# Minibinder mutations against an ATP synthase delta/epsilon domain

A glutamate sits among valines and leucines on the target's strands, placing a negative charge in an otherwise largely nonpolar site. The target is the ATP synthase F1 complex delta/epsilon subunit N-terminal domain-containing protein from the Patescibacteria group. All structures and binding outcomes here were computed, and none was checked by experiment.

Target sequence: MAVQNTFHLVVASVGEKRFDGPAVSVTFPGTDGELTVLAHHEPFVTTLKAGTITIRGGEDGAKNIPIEGGVLEVSGNRAVVLL

Starting minibinder, 94 residues: MSEEKKAEEAAIEADFRILEQLADIAERIDNSPNPNSPDNIELMRLIVSKFERTIRDLERRAERVGTKESRKVIKEARRKLKRVYDIYEKLKRQ

Structure prediction before any mutation:
């Protein structure tokens, strides 16, 4: 089966890693508005506000991670969230 | 103030918001039950790396703008960086 267009997502918070795996699309509550990241998205860094990270196409289907804020960095077909 | 300076000031503000968030996470690590856990050390490493890159961009823009306001932002950003470094070094020693 051909690989989906996926990227690697890491969601790291104090004391634990809340997600570490492939994603097809992820929607983040950015401080300047909701944003969705797909594979091979152009590089950027932004801040996140309170809301929900929605992860689609992962191992367990759609997954929602509630957050209070943080920093998102996208580059190299990888997204890293620091909470 | 020129359009060029307005754009630079907006970018400085955006960078500073990133620095504030990174510093807040570092403080939460320092105040957590097990601040030197492997997960927390790795999170601190990522925080320091991102802080260093973002502050370099902020400093370059603030130098071009050259106002009292931009110099105050640099001083505060450097103060936050020192605090983040102090936390990281402390955790590595424990």
């Amino acid at each position: 089966m051909a690989v989906q267009n996926t990227f690697h997502l890491v969601v790291a918070s104090v004391g634990e890693k809340r997600f570490d795996g492939p994603a097809v699309s992820v929607t983040f509550p950015g401080t300047d508005g909701e944003l969705t990241v797909l594979a091979h998205h152009e590089p950027f860094v932004t801040t996140l506000k309170a809301g929900t990270i929605t992860i689609r196409g992962g191992e367990d289907g759609a997954k929602n991670i509630p957050i209070e804020g943080g920093v998102l960095e996208v580059s190299g077909n990888r997204a890293v969230v620091l909470l | 103030m020129s359009e060029e300076k307005k754009a630079e000031e907006a970018a400085i503000e955006a960078d500073f918001r990133i620095l504030e968030q990174l510093a807040d996470i570092a403080e939460r690590i320092d105040n957590s039950p097990n601040p030197n856990s492997p997960d927390n050390i790795e999170l601190m490493r990522l925080i320091v790396s991102k802080f260093e890159r973002t502050i370099r961009d902020l400093e370059r823009r603030a130098e071009r703008v050259g106002t009292k306001e931009s110099r105050k932002v640099i001083k505060e950003a450097r103060r936050k960086l020192k605090r983040v470094y102090d936390i990281y070094e402390k955790l590595k020693r424990q």

Helix 1 of the starting binder laid I18, Q21, L22 and I25 along the target's V45, T47, V71, L82 and L83. On helix 2, L43 and L46 shared target L82, while K50 and R53 formed salt bridges with that glutamate, E73. Each candidate was made by mutating the best binder so far, called the parent sequence.

## 1. R17L and K50M

As a variant of the parent sequence, R17L with K50M was predicted to be a much weaker binder. Binder R17 had only grazed target D32 and T47, while K50 had packed against target E73 and paired with its charge. Both mutations removed a positive charge near an acidic residue, but the candidate had no reliable pose to show which mattered.

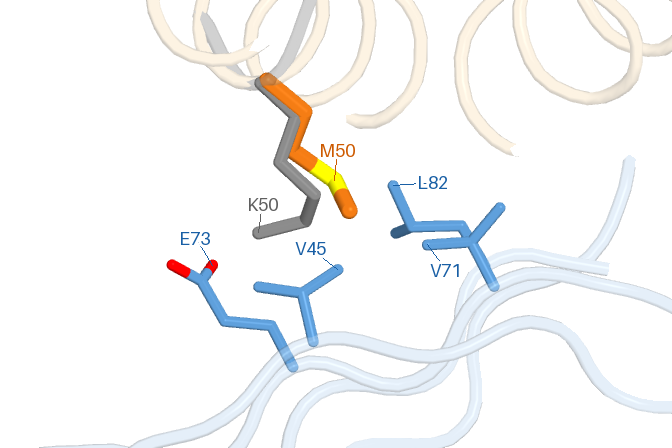
K50M overlaid on the parent's pose near target V45, V71, E73 and L82, with the old side chain gray, the new one orange and target residues blue. Dashes in these pictures mark polar contacts in a single prediction; the text follows the consensus of the predictions, so the two can differ.

## 2. I18F, Q21N and I25L

For I18F, Q21N and I25L, the model expected binding to fall sharply. Binder I18 had rested on target V45 and T47, Q21 on T47 and V71, and I25 on L82 and L83. No dependable pose remained. A bulkier ring, a shorter amide and a differently branched side chain may together have spoiled the fit of helix 1.

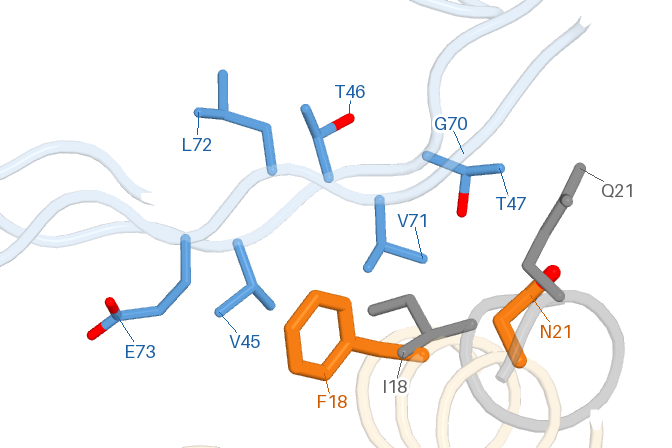
I18F and Q21N beside target V45, T47 and V71.

## 3. R17Y, L43I and L46K

Compared with the parent sequence, the binder carrying R17Y, L43I and L46K showed a predicted loss of affinity. It docked differently, with Y17 on target V10, A12 and K17. Binder positions 43 and 46 both left target L82, I43 for V45 and K46 for T47. Reshaping one leucine and replacing the other with a charge may have undermined the original arrangement.

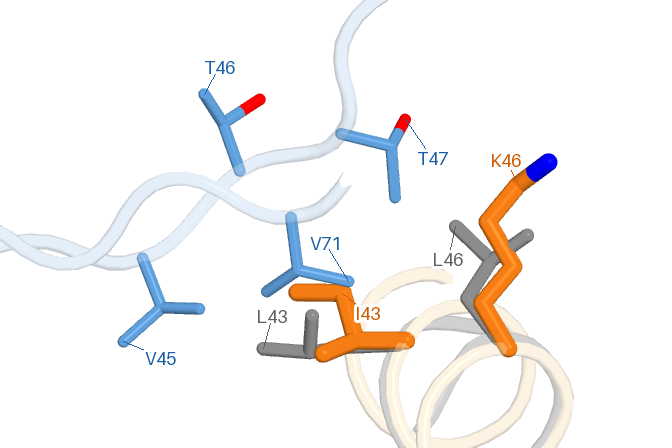
L43I and L46K near target V45, T46, T47 and V71, with the old binder overlaid on the candidate's pose.

## 4. I18S, Q21M and L46H

The verdict on I18S, Q21M and L46H was strongly destabilizing for predicted binding. The model could not place this binder with confidence. Serine and histidine put polar groups where I18 had covered target V45 and T47 and L46 had covered target L82, a plausible cost. The effect of replacing Q21, which had lain on target T47 and V71, could not be separated.

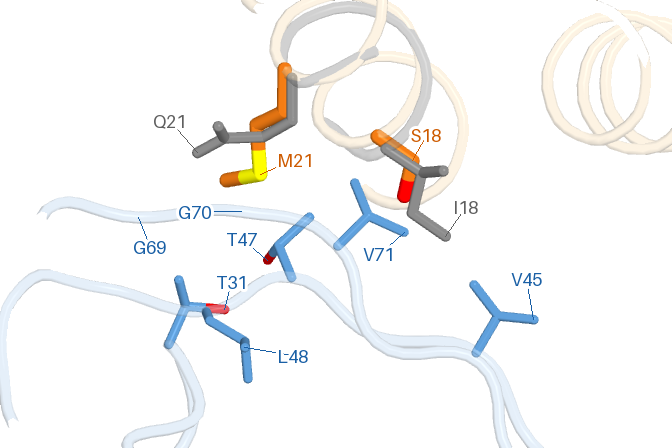
Q21M and I18S overlaid on the parent's pose near target V45, T47 and V71.

## 5. I18V and M44I

The I18V and M44I variant was predicted to bind more strongly than the parent sequence. Binder V18 kept the isoleucine's contacts with target V45 and T47 and added T46 and V71, so the smaller branched side chain may have nestled closer to the strands. Position 44 had no consistent target contact before or after, though an indirect contribution remained possible. Both mutations were carried forward.

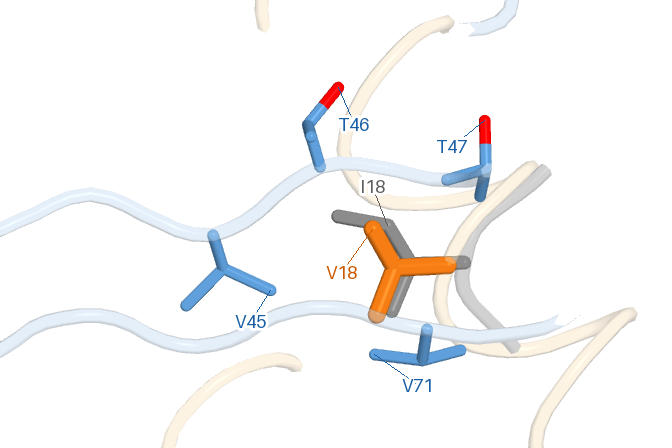
I18V among target V45, T46, T47 and V71.

## 6. R28A, L43H and I55L

With R28A, L43H and I55L, the model expected a steep drop in binding. Binder R28 had hydrogen-bonded to the backbone of target L83, L43 had sat among target A12, S13, V14 and L82, and I55 had made no lasting contact. The candidate gave no trustworthy pose. A polar histidine in that mostly nonpolar patch was one possible cause.

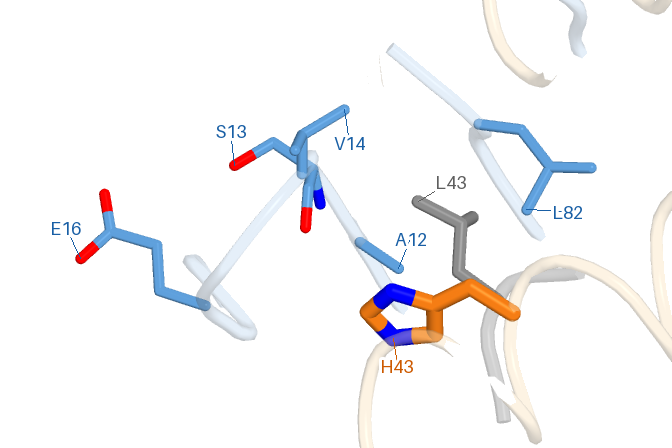
L43H overlaid on the parent's pose near target A12, S13, V14 and L82.

## 7. L19V and L43H

Relative to the parent sequence, L19V with L43H brought a large loss of predicted affinity. Binder H43 kept the leucine's neighbors and added a hydrogen bond to the backbone of target S13, while R28 lost its bond to target L83. Position 19 had no regular target contact in either form. The new bond may not have repaid the cost of burying a polar ring.

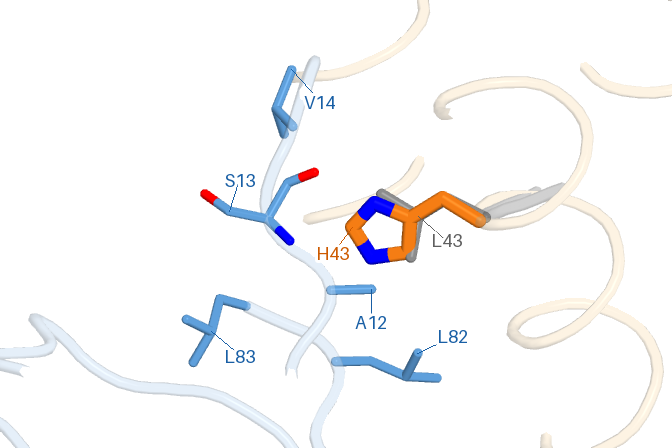
L43H beside target A12, S13, V14, L82 and L83.

## 8. A7R

A7R was judged about neutral for predicted binding. Neither alanine nor arginine at this helix 1 position engaged the target consistently, so the added charge apparently had little to act on. The parent sequence was kept.

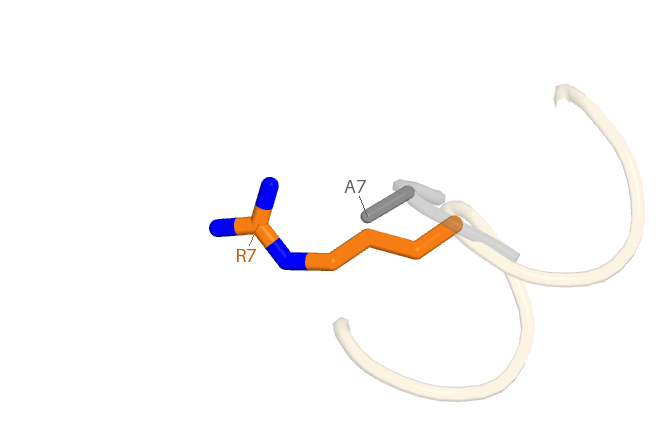
A7R, with no target residue close enough to be drawn.

## 9. R17Q and I25V

The R17Q and I25V variant was modelled as a far weaker binder than the parent sequence, in which R17 formed a salt bridge with target D32 and I25 lay against target L82 and L83. Glutamine lacks the charge for that bridge, and valine has less reach toward the leucines. Either change could have contributed to the absence of a credible pose.

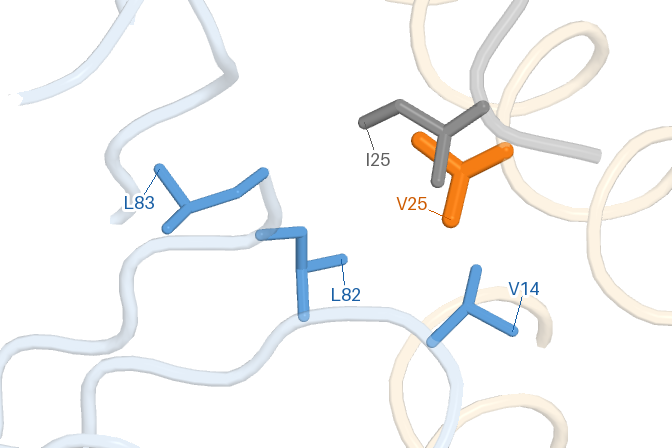
I25V near target V14, L82 and L83.

## 10. L43H

For L43H alone, the model expected binding to fall. Binder H43 again occupied the leucine's patch and hydrogen-bonded to the backbone of target S13. On helix 1, however, R17, V18 and R28 lost their contacts with target D32, T47 and L83, respectively. This isolated the histidine as a liability and suggested that its effects reached the other helix.

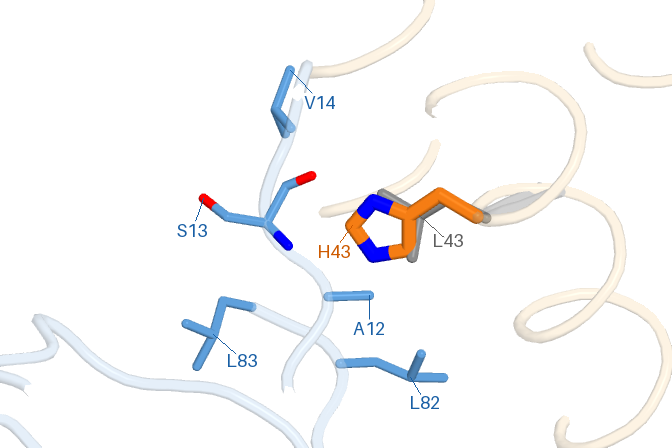
L43H among target A12, S13, V14, L82 and L83.

## 11. A14S, D15Y and R28A

Against the parent sequence, the binder carrying A14S, D15Y and R28A showed a predicted gain in affinity. Binder Y15 packed on target V45, where the aspartate had made no stable contact, while position 14 stayed uninvolved. A28 gave up the hydrogen bond to target L83 and only brushed target V14. Binder Q21 traded target T47 for G70, and I29 left target V14.

The aromatic cover over V45 may have outweighed these losses, although no candidate tested it alone. All three mutations were carried forward.

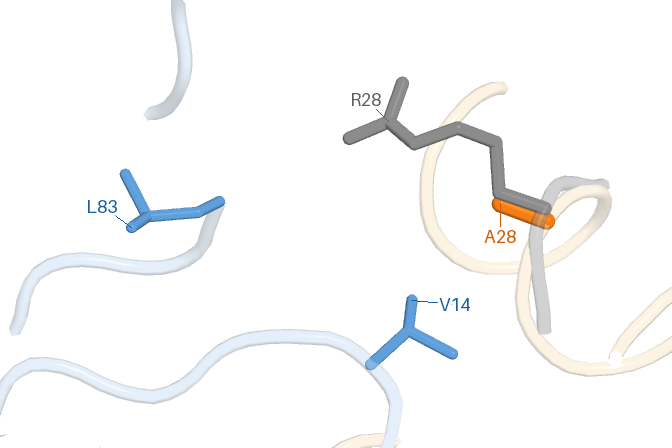
R28A near target V14 and L83.

## 12. R17N, I25E and R53L

R17N, I25E and R53L were together predicted to be highly destabilizing for binding. They removed the charges that binder R17 and R53 had paired with target D32 and E73, and put a carboxylate where I25 had met target L82 and L83. Any of these could have been costly, and no clear pose emerged.

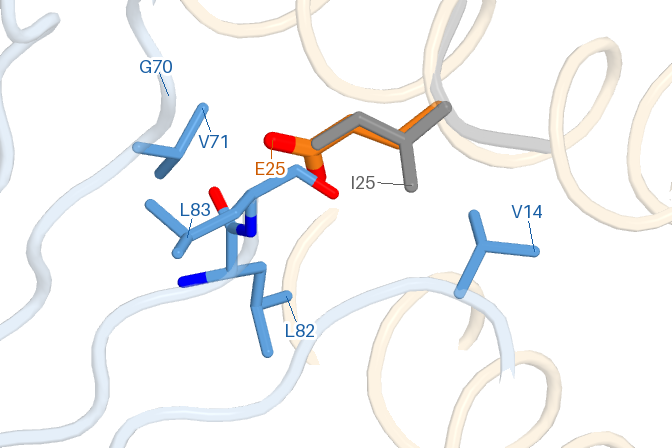
I25E overlaid on the parent's pose near target V14, V71, L82 and L83.

## 13. L46K and R53K

As a variant of the parent sequence, L46K with R53K was expected to bind much more weakly. Its placement on the target was unresolved. Lysine preserved the charge that binder R53 had offered target E73, though with different reach and geometry. Replacing L46 with a charge against nonpolar target L82 seemed the likelier problem.

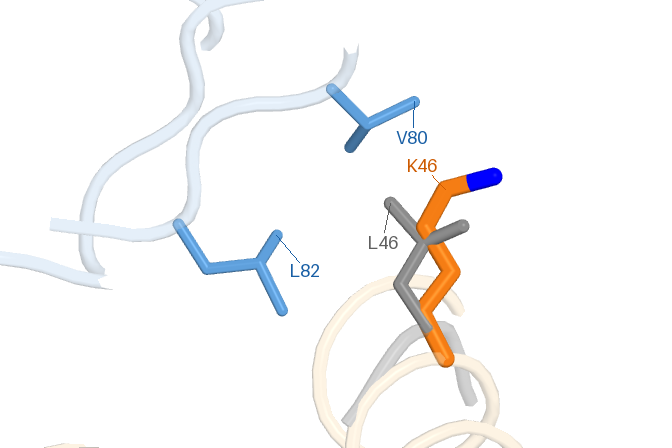
L46K near target V80 and L82.

## 14. V18P and L43F

For V18P and L43F, the model expected binding to decline steeply. Binder V18 had contacted target V45, T46, T47 and V71, and proline tends to distort a helix. Phenylalanine may also have been too large for the space L43 filled beside target V14 and L82. Without a reliable pose, both explanations stayed tentative.

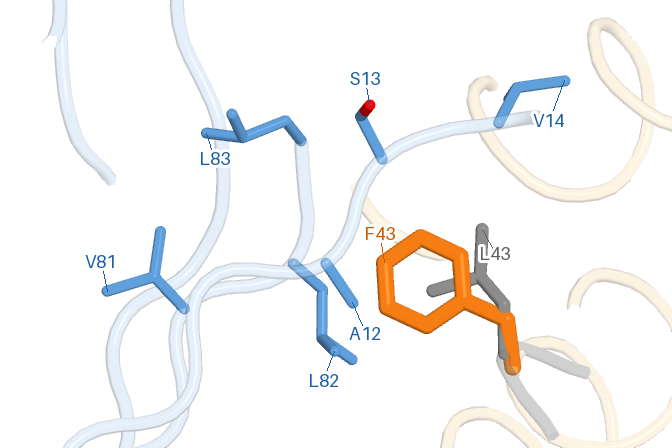
L43F overlaid on the parent's pose near target A12, S13, V14 and L82.

## 15. L43H

In comparison to the updated parent sequence, L43H showed a large predicted loss of affinity. Binder H43 retained the leucine's contacts and bonded to the backbone of target S13, and binder I29 regained target V14. The contacts alone did not explain the loss, though it again fitted a penalty for burying a polar ring.

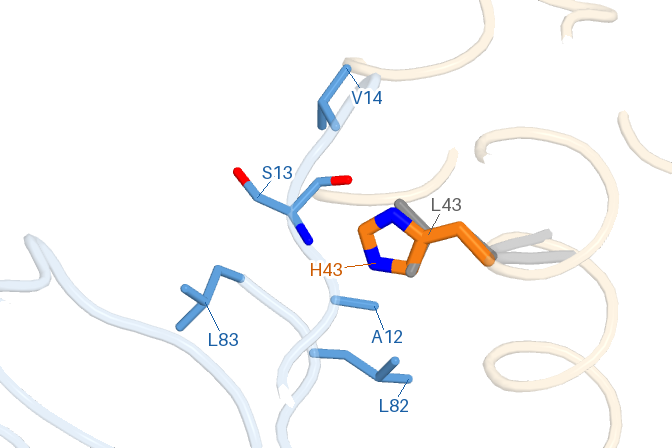
L43H next to target A12, S13, V14, L82 and L83.

## 16. K50V

The verdict on K50V was stabilizing for predicted binding. Binder K50 had packed on target E73 and V80 and formed a salt bridge with E73. Valine gave up the bridge but lay against E73 and L82, while binder L46 picked up target V80. Binder R17 also lost its bridge to target D32.

Compact nonpolar packing was apparently worth more here than the lysine's charge, perhaps because binder R53 still paired with E73. The earlier methionine had come with R17L, so it was no clean test of this idea. K50V was carried forward.

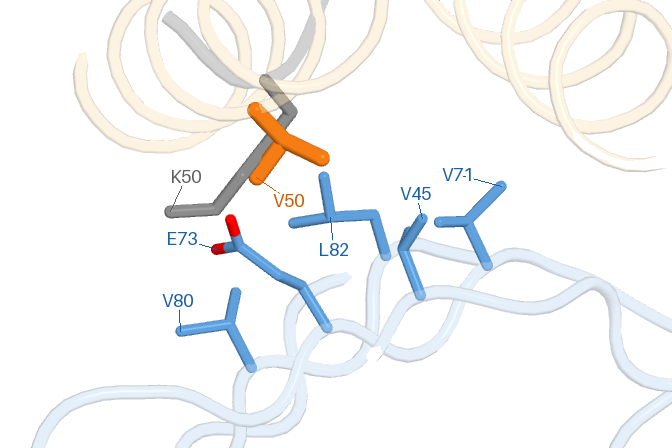
K50V among target V71, E73, V80 and L82.

## 17. Q21T, A28V and N40H

The Q21T, A28V and N40H variant was predicted to be a weaker binder than the parent sequence. Binder T21 kept the glutamine's contacts with target G70 and V71, and V28, I29 and H40 all gathered on target V14. The hydrogen bond from binder N40 to the backbone of target G15 disappeared. Binder D39 also left target G15 and E16, and L43 left target L82. Crowding around V14 may have displaced helix 2.

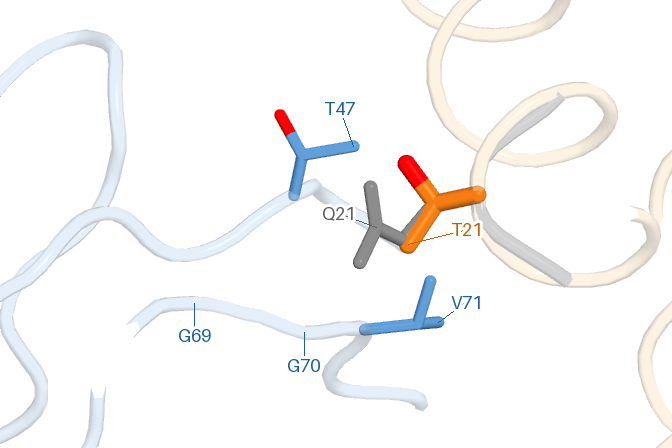
Q21T beside target T47, G69, G70 and V71.

## 18. R17H, D39L and L43Y

With R17H, D39L and L43Y, the model expected binding to fall a long way. Binder Y43 kept the leucine's neighbors and added hydrogen bonds to the backbone of target A12 and L83, but L46 lost target V80. Binder L39 held target G15 without the aspartate's contact to E16. Position 17, already marginal, now grazed only target T47. The bulky tyrosine may have disturbed nearby packing, though its share was unknown.

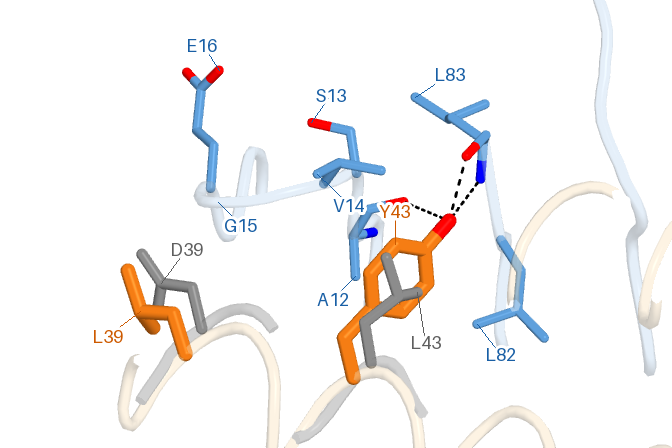
L43Y and D39L near target A12, V14, G15, E16, L82 and L83.

## 19. L22A, D39F and I47N

Beside the parent sequence, the binder carrying L22A, D39F and I47N showed a marked loss of predicted affinity. Binder A22 scarcely reached target V71, which the leucine had covered, and F39 kept target G15 but lost E16. Binder N47 pressed a polar amide against target L82, which the isoleucine had only skimmed. Binder L43 and L46 lost target L82 and V80, respectively, so thinner nonpolar packing was a likely explanation.

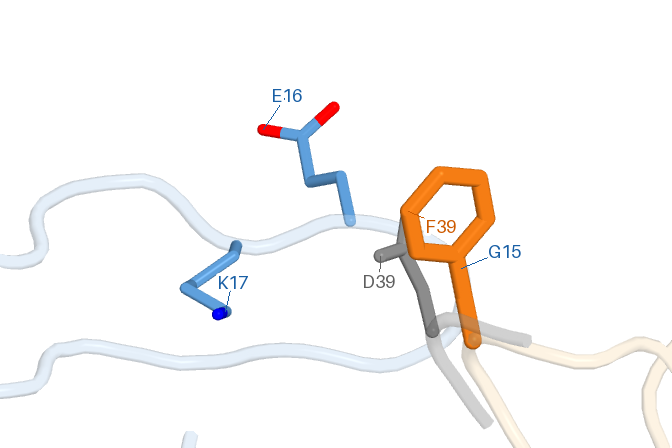
D39F near target G15, E16 and K17.

## What the target wants from a binder

The best design was candidate 16, carrying A14S, D15Y, I18V, R28A, M44I and K50V. Its interface was modelled with confidence, and it was predicted to bind far better than the starting design.

Final sequence: MSEEKKAEEAAIESYFRVLEQLADIAEAIDNSPNPNSPDNIELIRLIVSVFERTIRDLERRAERVGTKESRKVIKEARRKLKRVYDIYEKLKRQ

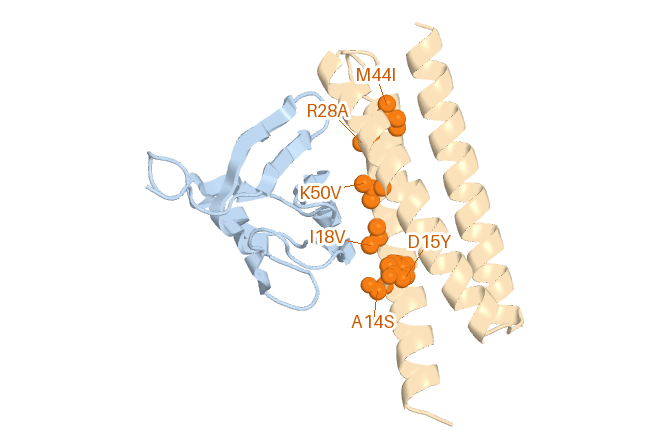
The whole final complex, with the target pale blue, the binder pale orange and side chains that differ from the start as orange spheres.

The predictions favored closely fitted aliphatic side chains at the center of the interface. On binder helix 1, these were a small, branched V18 over target V45 through T47 and V71, L22 on V71, and I25 on L82 and L83. Binder Y15 added an aromatic contact with target V45, and Q21 lay over target G70 and V71. On helix 2, binder L43, L46 and V50 surrounded target L82. Leucine at 43 and valine at 50 had the most direct support, from single mutations.

Polar groups suited the edges. Binder R53 paired with target E73, N40 bonded to the backbone of target G15, and D39 rested on target G15 and E16. Binder E42 paired with target K17, although it also lay near the like charge of target D20.

The predictions argued most clearly against histidine at binder position 43. From combined mutations, they also cautioned against other rings there, polar or charged residues at 46, shortening L22, replacing I25, and serine, proline or phenylalanine at 18. Overall, they favored preserving nonpolar fit over adding hydrogen bonds within the packed center.